# Designing a nanobody against the flagellar protein FliT

Target, FliT from Alphaproteobacteria: MSKEFKLKLEELENLSIRISDNISLGNYNDILQLDLLRQNIIKSINPEHAINFKNDLTKIYEKNLNHVNAINENLSNLKKESRHSLECFAAYKKK

Starting nanobody, numbered sequentially along its chain: EVQLVESGGGVVQPGGSLRLSCVASRINVSFLAMAWYRQTPGNQRDWLATIRSSGRLNYADSVKGRFTVSRDNAKNTVYLQMNSLRPEDTALYYCRDLLLDYWGQGTLVTVSS

Predicted starting complex, target first:
């Protein structure tokens, strides 16, 4: 149980890094698969088993929310037909 | 949903080798943490080896040095190379997605003289 849960947490962390890398590289097909996998892993976590790791889950949730917002922003910017708009500077403004 | 299909099982003599394949569909296999298990009649499934999405490998002591896991992203496949096979390795072999808990159907390996 805790070994399987720890594996899922570690894989979620790796997934977050991969999503960030693929956003930077513009690999949008992979972003969609990675995001769907991330959502399904989170949904598969038993809340009762997660009580002992509440802080870890909160950190994962916040990081995932930031990734979801970045993905949505990036996809929205790409749909604007590349009018030479500075879509990537929106990510800098969040800093 | 992820689908996993094992293949490559068969009959082999003691000391022989086999390579099992686990083909994933609907998702890039490099995104998954995959594991191999085996089951003998009347027993639970025994963990053999894991490959993490990072490529990190772990093996059960019973197979360390004889079995090797690898991954081919172009074919969306995870392999189990089994060398120096023994009659005790006779079992139904399964691959499993550790993240969402999908299992393949299993492929039978028989090691007998």
């Amino acid at each position: 149980m805790s070994k399987e849960f720890k594996l899922k947490l570690e894989e979620l962390e790796n997934l977050s890094i991969r999503i960030s890398d693929n956003i930077s590289l513009g690999n949008y097909n992979d972003i969609l698969q990675l995001d769907l996998l991330r959502q399904n892993i989170i949904k598969s976590i038993n809340p009762e088993h997660a009580i002992n790791f509440k802080n870890d889950l909160t950190k994962i949730y916040e990081k995932n929310l930031n990734h979801v917002n970045a993905i949505n922003e990036n996809l929205s910017n790409l749909k604007k037909e590349s009018r030479h708009s500075l879509e990537c500077f929106a990510a800098y403004k969040k800093k | 949903e992820v689908q996993l299909v094992e293949s490559g099982g068969g009959v082999v003599q003691p000391g022989g080798s086999l390579r099992l394949s686990c083909v994933a569909s609907r998702i890039n296999v490099s995104f998954l943490a995959m594991a191999w298990y085996r089951q003998t009649p009347g027993n639970q499934r025994d963990w053999l080896a894991t490959i993490r999405s990072s490529g990190r490998l772990n093996y059960a002591d019973s197979v360390k040095g004889r079995f090797t896991v690898s991954r081919d992203n172009a074919k969306n496949t995870v392999y189990l190379q089994m060398n120096s096979l023994r009659p005790e390795d006779t079992a139904l072999y399964y691959c499993r997605d550790l993240l969402l808990d999908y299992w393949g159907q299993g492929t039978l390996v028989t090691v007998s003289s």

All structures, and all verdicts on whether binding rises, falls or holds, are computed rather than measured.

## Round 1

In the nanobody's CDR1, Phe31 rests against target Arg18, Asp30, Gln33 and Leu34, and Leu32 against target Leu37. Does Phe31Trp/Leu32Ile damage binding?

Prediction: It doesn't; modelled binding improves, and this becomes the working design. Both positions keep their partners, and the larger Trp31 also reaches target Leu37, which may explain the gain. Binder Leu99 adds contact with target Lys8, while binder Ile27 and Asn28 lose their contacts.

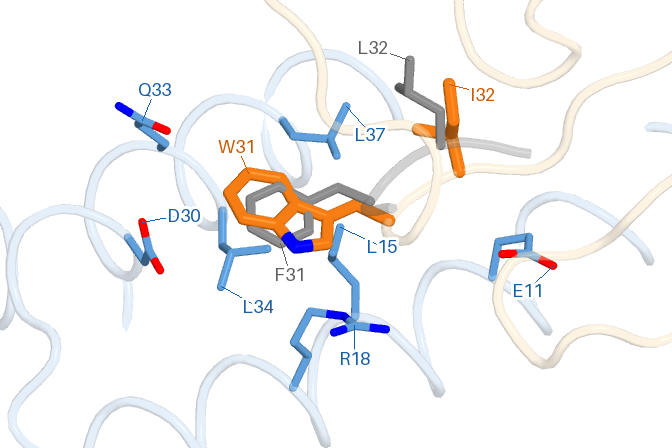
Phe31Trp/Leu32Ile near target Arg18, Leu34 and Leu37, with old side chains gray, new ones orange and target residues blue. Here and below, any dashes link polar atoms that lie close in one sampled model; only those that persist from model to model count as bonds in the text.

## Round 2

Trp31 covers the target's Leu34 patch. In CDR2, Arg52 touches target Leu7 and forms a salt bridge with Glu10, while Ser53 hydrogen-bonds to target Glu11 and Asn14. Is binding expected to drop with Trp31Ile/Arg52Tyr/Ser53Lys?

Prediction: Yes, steeply. No reliable pose emerges, so the loss of the indole ring, the salt bridge or the hydroxyl is only a possible cause.

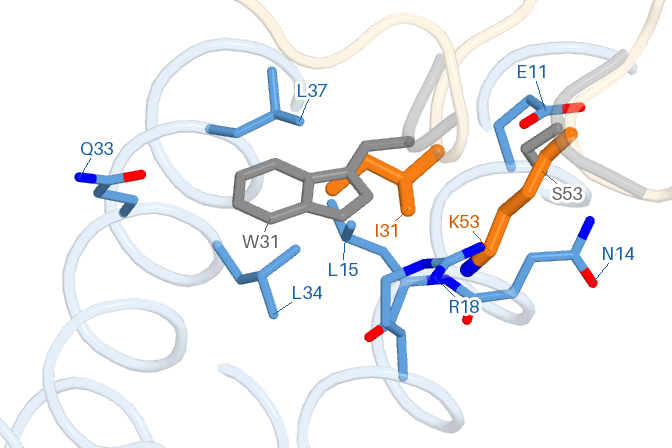
Trp31Ile/Ser53Lys laid onto the earlier pose, near target Glu11, Asn14 and Leu34.

## Round 3

Ser53 bonds to target Glu11 and Asn14, and CDR3's Leu99 lies against target Lys8, Glu11 and Ile41. Which direction does binding move with Ser53Arg/Leu99Glu?

Prediction: Far downward, with no dependable modelled complex. Glu99 might repel target Glu11, and arginine might crowd the serine site.

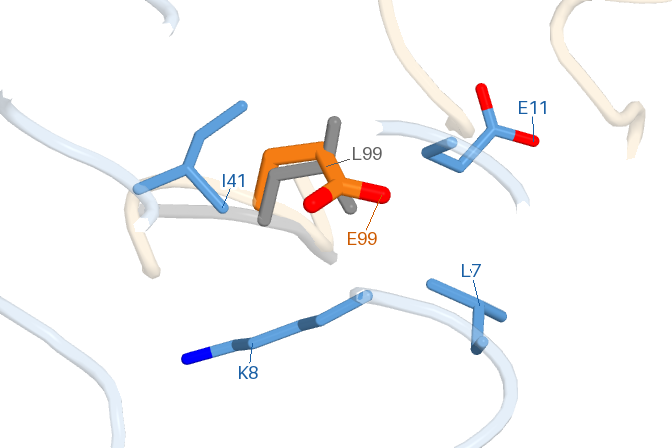
Leu99Glu laid onto the earlier pose, near target Lys8, Glu11 and Ile41.

## Round 4

In CDR1, Ser30's backbone hydrogen-bonds to target Arg18, and Ile32 touches target Leu37. Does Ser30His/Ile32Asn make the binder stick better?

Prediction: No, computed binding is much worse. The pose is uncertain, but polar asparagine is plausibly a poor partner for leucine.

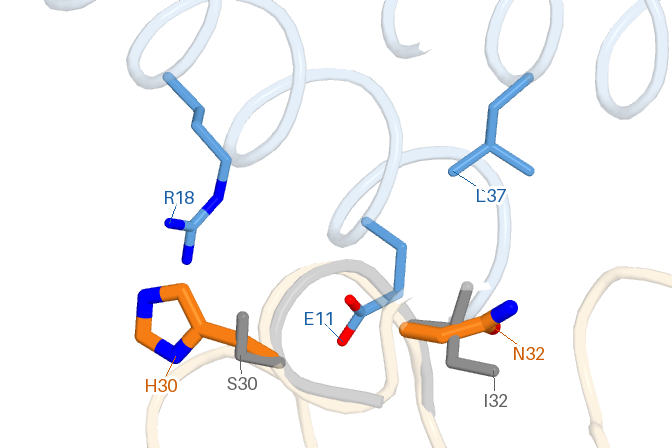
Ser30His/Ile32Asn laid onto the earlier pose, near target Arg18 and Leu37.

## Round 5

Trp31 spans the target's Leu34 patch, and its CDR1 neighbor Ala33 touches target Glu11. Does Trp31Ile/Ala33Asn help or harm?

Prediction: It greatly harms expected binding, leaving no trustworthy pose. Isoleucine may cover too little surface, or asparagine may need more room than alanine leaves.

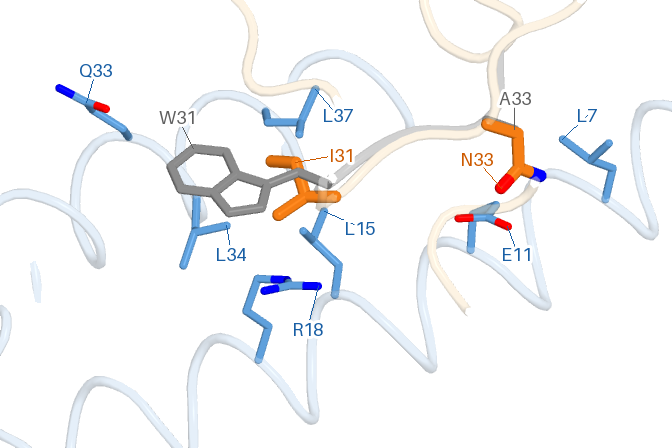
Trp31Ile/Ala33Asn laid onto the earlier pose, near target Glu11, Leu34 and Leu37.

## Round 6

Trp31 lies on the same patch, Ser53 bonds to target Glu11 and Asn14, and CDR2's Ser54 grazes that asparagine. Does Trp31Gln/Ser53Tyr/Ser54His damage binding?

Prediction: It does; modelled binding suffers badly, and placement is unreliable. Lost aromatic packing or added CDR2 bulk could be responsible.

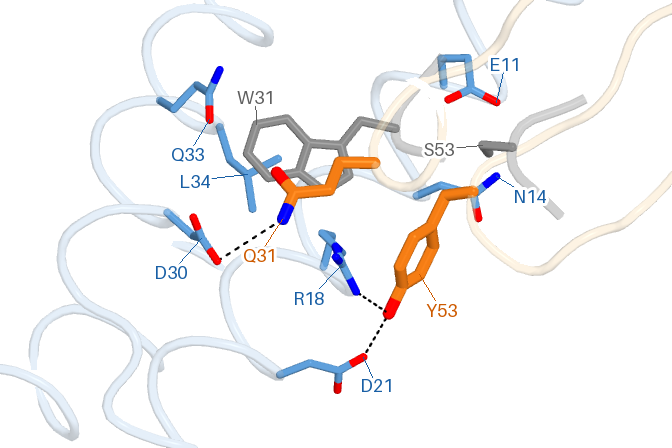
Trp31Gln/Ser53Tyr near target Glu11, Asn14, Arg18 and Leu34.

## Round 7

Ser30's backbone bonds to target Arg18, and CDR3's Leu100 nestles against target Leu37, Asn40 and Ile41. Assume Ser30Arg/Leu100Ser is introduced. Does binding drop?

Prediction: Yes, it is expected to fall sharply, with no convincing pose. Arg30 may repel target Arg18, while Ser100 probably gives up hydrophobic packing.

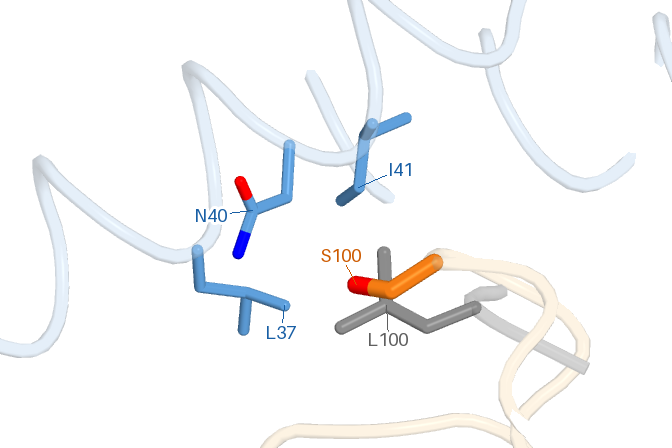
Leu100Ser near target Leu37, Asn40 and Ile41.

## Round 8

Ser53 bonds to target Glu11 and Asn14, while Leu99 meets target Lys8, Glu11 and Ile41. Which way does Ser53Met/Leu99Phe move binding?

Prediction: Steeply downward, and the computed pose is doubtful. Methionine lacks serine's hydroxyl, and a rigid ring may fit the leucine site poorly.

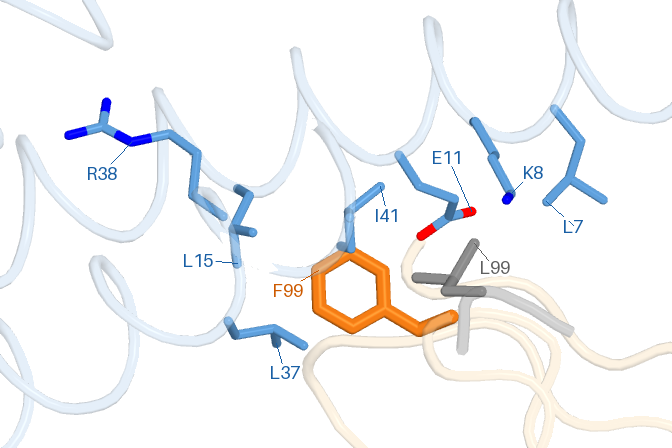
Leu99Phe laid onto the earlier pose, near target Lys8, Glu11 and Ile41.

## Round 9

Arg52 touches target Leu7 and pairs with Glu10, whereas CDR2's Asn58 has no steady partner. Does Arg52Thr/Asn58Asp make the binder stick better?

Prediction: Yes, modelled binding improves, and both substitutions join the working design. Thr52 only brushes target Leu7, Glu10 and Glu11, and Asp58 makes no lasting contact here. Binder Arg56 takes over the salt bridge to target Glu10, perhaps with better geometry.

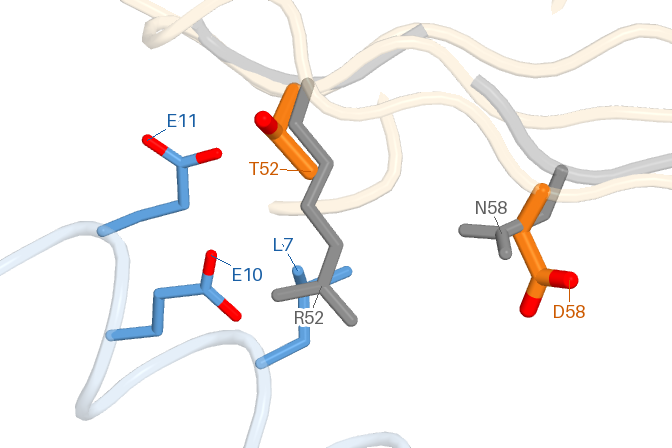
Arg52Thr/Asn58Asp with target Leu7, Glu10 and Glu11.

## Round 10

Ala33 touches target Leu7 and Glu11, CDR2's Arg56 pairs with target Glu10, and Leu99 meets target Lys8, Glu11 and Ile41. Does Ala33Thr/Arg56Gly/Leu99Val help or harm?

Prediction: It severely harms computed binding. Thr33 adds hydrogen bonding to target Glu11, but Gly56 loses the salt bridge and the shorter Val99 misses target Lys8. The losses apparently outweigh the gain.

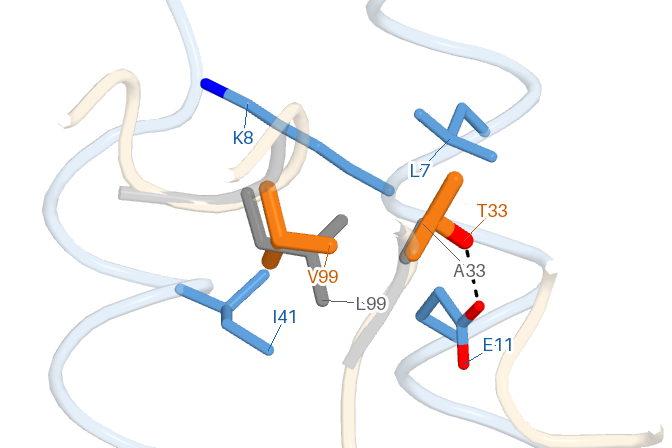
Ala33Thr/Leu99Val near target Leu7, Lys8, Glu11 and Ile41.

## Round 11

Ser30's backbone bonds to target Arg18, Ser54 skims target Glu10 and Asn14, and CDR3's Leu98 touches target Leu7. Does Ser30Glu/Ser54Asn/Leu98Pro damage binding?

Prediction: It doesn't; expected binding improves, and all three enter the working design. Glu30 keeps the backbone bond and adds packing and a salt bridge with target Arg18. Asn54 and Pro98 retain their predecessors' contacts. Binder Arg96 gains a salt bridge to target Glu4, and Leu99's backbone bonds to target Ser44. Charge pairing and a proline-stiffened loop may both contribute.

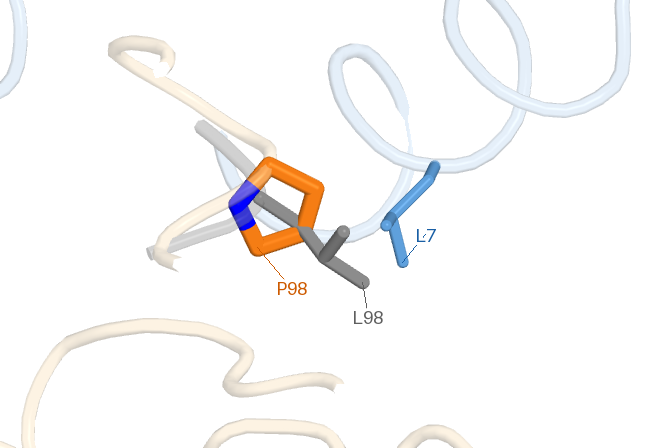
Leu98Pro beside target Leu7.

## Round 12

Asn54 skims target Glu10 and Asn14, Arg56 pairs with that glutamate, and Leu100 touches target Asn40 and Ile41. Is binding expected to drop with Asn54Arg/Arg56Gly/Leu100Glu?

Prediction: Yes, heavily. Arg54 settles against target Asn14, but Glu100 only grazes target Asn40, and the salt bridges to target Glu10 and Glu4 disappear. New contacts around CDR1 seemingly cannot compensate.

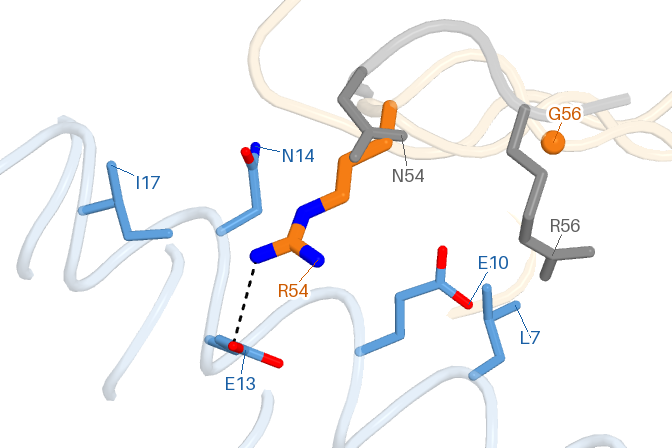
Asn54Arg/Arg56Gly near target Glu10 and Asn14.

## Round 13

Glu30 pairs with target Arg18, and Leu99 sits among target Leu7, Lys8, Glu11 and Ile41. Which direction does binding move with Glu30Ile/Leu99Tyr?

Prediction: Far downward in the model. Ile30 still contacts target Arg18, but without a salt bridge. Tyr99 keeps the packing partners and bonds to target Leu7's backbone, yet CDR3 loses its links to target Glu4, Asn40 and Ser44, suggesting that the ring displaces the loop.

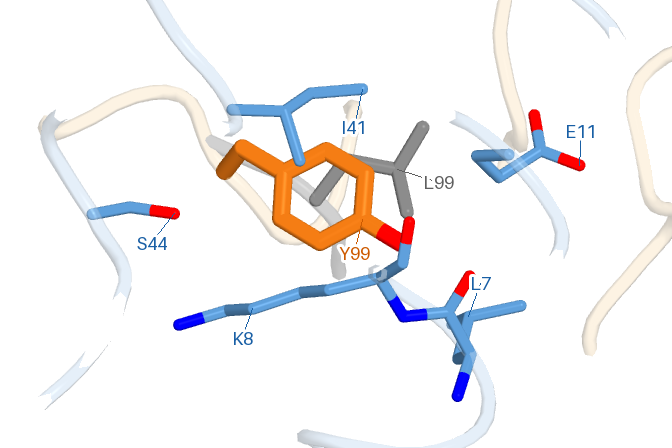
Leu99Tyr near target Leu7, Ile41 and Ser44.

## Round 14

CDR2's Thr50 brushes target Leu7, and Leu99 occupies the site between target Leu7 and Ile41. Does Thr50Val/Leu99Phe make the binder stick better?

Prediction: No, computed binding is far worse. Val50 remains marginal. Phe99 keeps the packing partners but loses the backbone bond to target Ser44, while binder Arg96 and Pro98 lose their contacts. Again, a ring may unsettle CDR3.

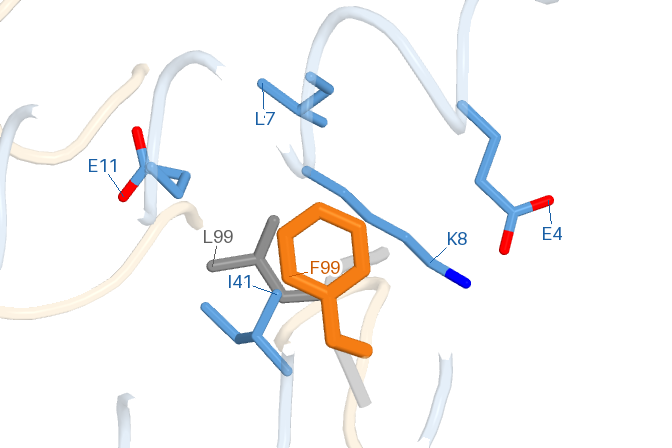
Leu99Phe near target Glu4, Leu7 and Ile41.

## Round 15

Thr52 grazes target Leu7, Glu10 and Glu11, and Leu99 packs between target Leu7 and Ile41. Does Thr52Arg/Leu99Ile help or harm?

Prediction: Neither, really; modelled binding is about level, so the working design stays. Ile99 preserves the packing, though not the bond to target Ser44. Arg52 regains target Leu7 and Glu10, but the salt bridges from binder Arg56 to target Glu10 and from binder Asp58 to target Lys3, both present in the working design, vanish. Gains and losses may cancel.

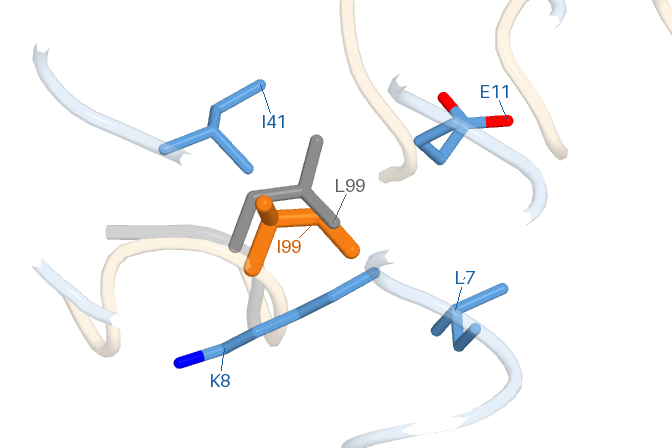
Leu99Ile near target Leu7, Lys8, Glu11 and Ile41.

## Round 16

Trp31 covers target Arg18, Asp30, Gln33, Leu34 and Leu37, and CDR3's Arg96 pairs with target Glu4. Does Trp31Tyr/Arg96Tyr damage binding?

Prediction: It does; expected binding suffers. Tyr31 hydrogen-bonds to target Asp30 but no longer reaches Leu37, and uncharged Tyr96 hardly meets target Glu4. Either loss could explain the decline.

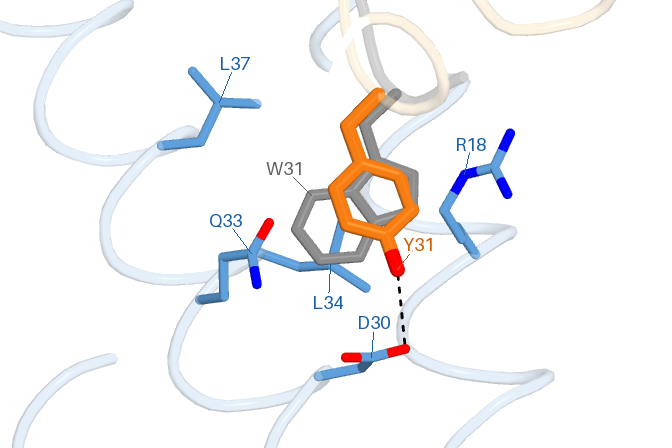
Trp31Tyr near target Asp30, Leu34 and Leu37.

## Round 17

Ile32 touches target Leu37, and Ser53 bonds to target Glu11 and Asn14. Assume Ile32Leu/Ser53Tyr is introduced. Does binding drop?

Prediction: Yes, it is computed to plunge, with no credible pose. Leu32 packs against the target in the starting design, so bulky Tyr53 is the likelier cause.

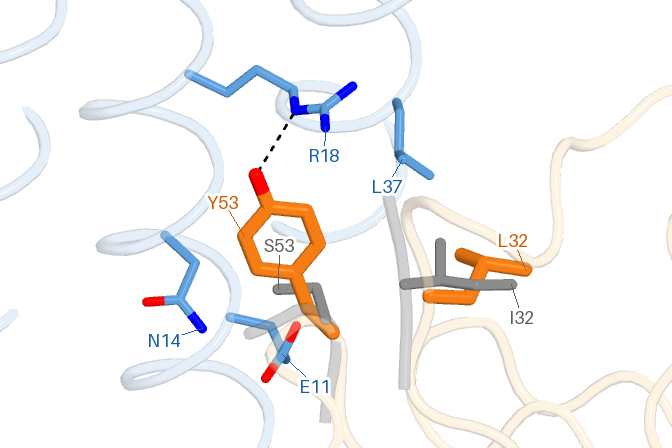
Ile32Leu/Ser53Tyr near target Glu11, Asn14 and Leu37.

## Round 18

In CDR3, Arg96 pairs with target Glu4, Pro98 touches target Leu7, and Leu100 meets target Asn40 and Ile41. Which way does Arg96Leu/Pro98Ala/Leu100Glu move binding?

Prediction: Downward in the model. Leu96 and Glu100 have no stable partners and Ala98 only skims target Leu7, which probably loosens the loop's hold.

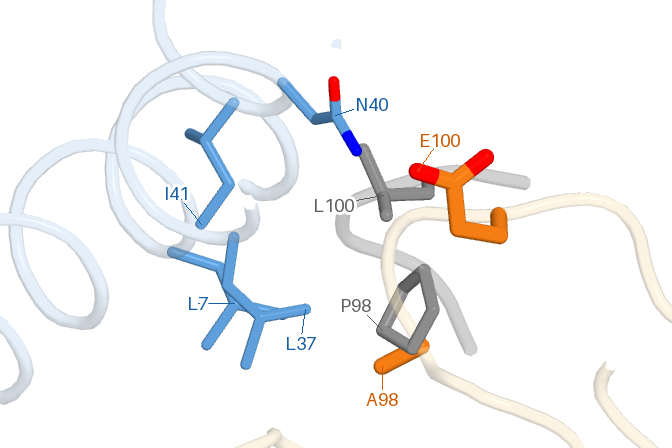
Pro98Ala/Leu100Glu near target Leu7, Asn40 and Ile41.

## What this target wants from a binder

The best design comes from round 11 and carries Ser30Glu/Phe31Trp/Leu32Ile/Arg52Thr/Ser54Asn/Asn58Asp/Leu98Pro. It is predicted to bind far better than the start, with moderate confidence in its interface.

Final sequence: EVQLVESGGGVVQPGGSLRLSCVASRINVEWIAMAWYRQTPGNQRDWLATITSNGRLDYADSVKGRFTVSRDNAKNTVYLQMNSLRPEDTALYYCRDPLLDYWGQGTLVTVSS

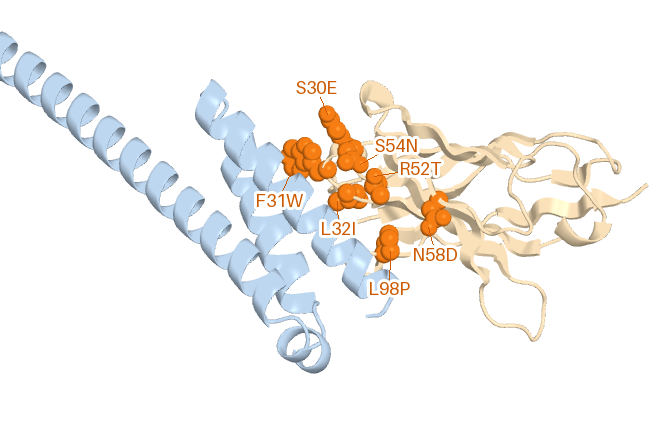
The final complex, with the target pale blue, the binder pale orange and side chains that differ from the start as orange spheres.

Every round combines substitutions, so preferences at single positions are inferences. Against FliT's helices, the predictions favor hydrophobic packing: a broad Trp31 over target Leu34 and Leu37, an aliphatic Ile32 beside it, Pro98 against target Leu7, and Leu99 and Leu100 around target Ile41. Near target Glu11 they favor small side chains, namely Ala33 and the hydrogen-bonding Ser53.

They also favor complementary charges: binder Glu30, Arg56, Asp58 and Arg96 facing target Arg18, Glu10, Lys3 and Glu4, respectively.

The predictions disfavor designs that shrink Trp31, enlarge Ser53, make position 32 or 100 polar, or leave target Glu4 or Glu10 without an arginine partner. At binder position 99, isoleucine appears tolerated, whereas every variant with an aromatic ring, glutamate or valine fares much worse.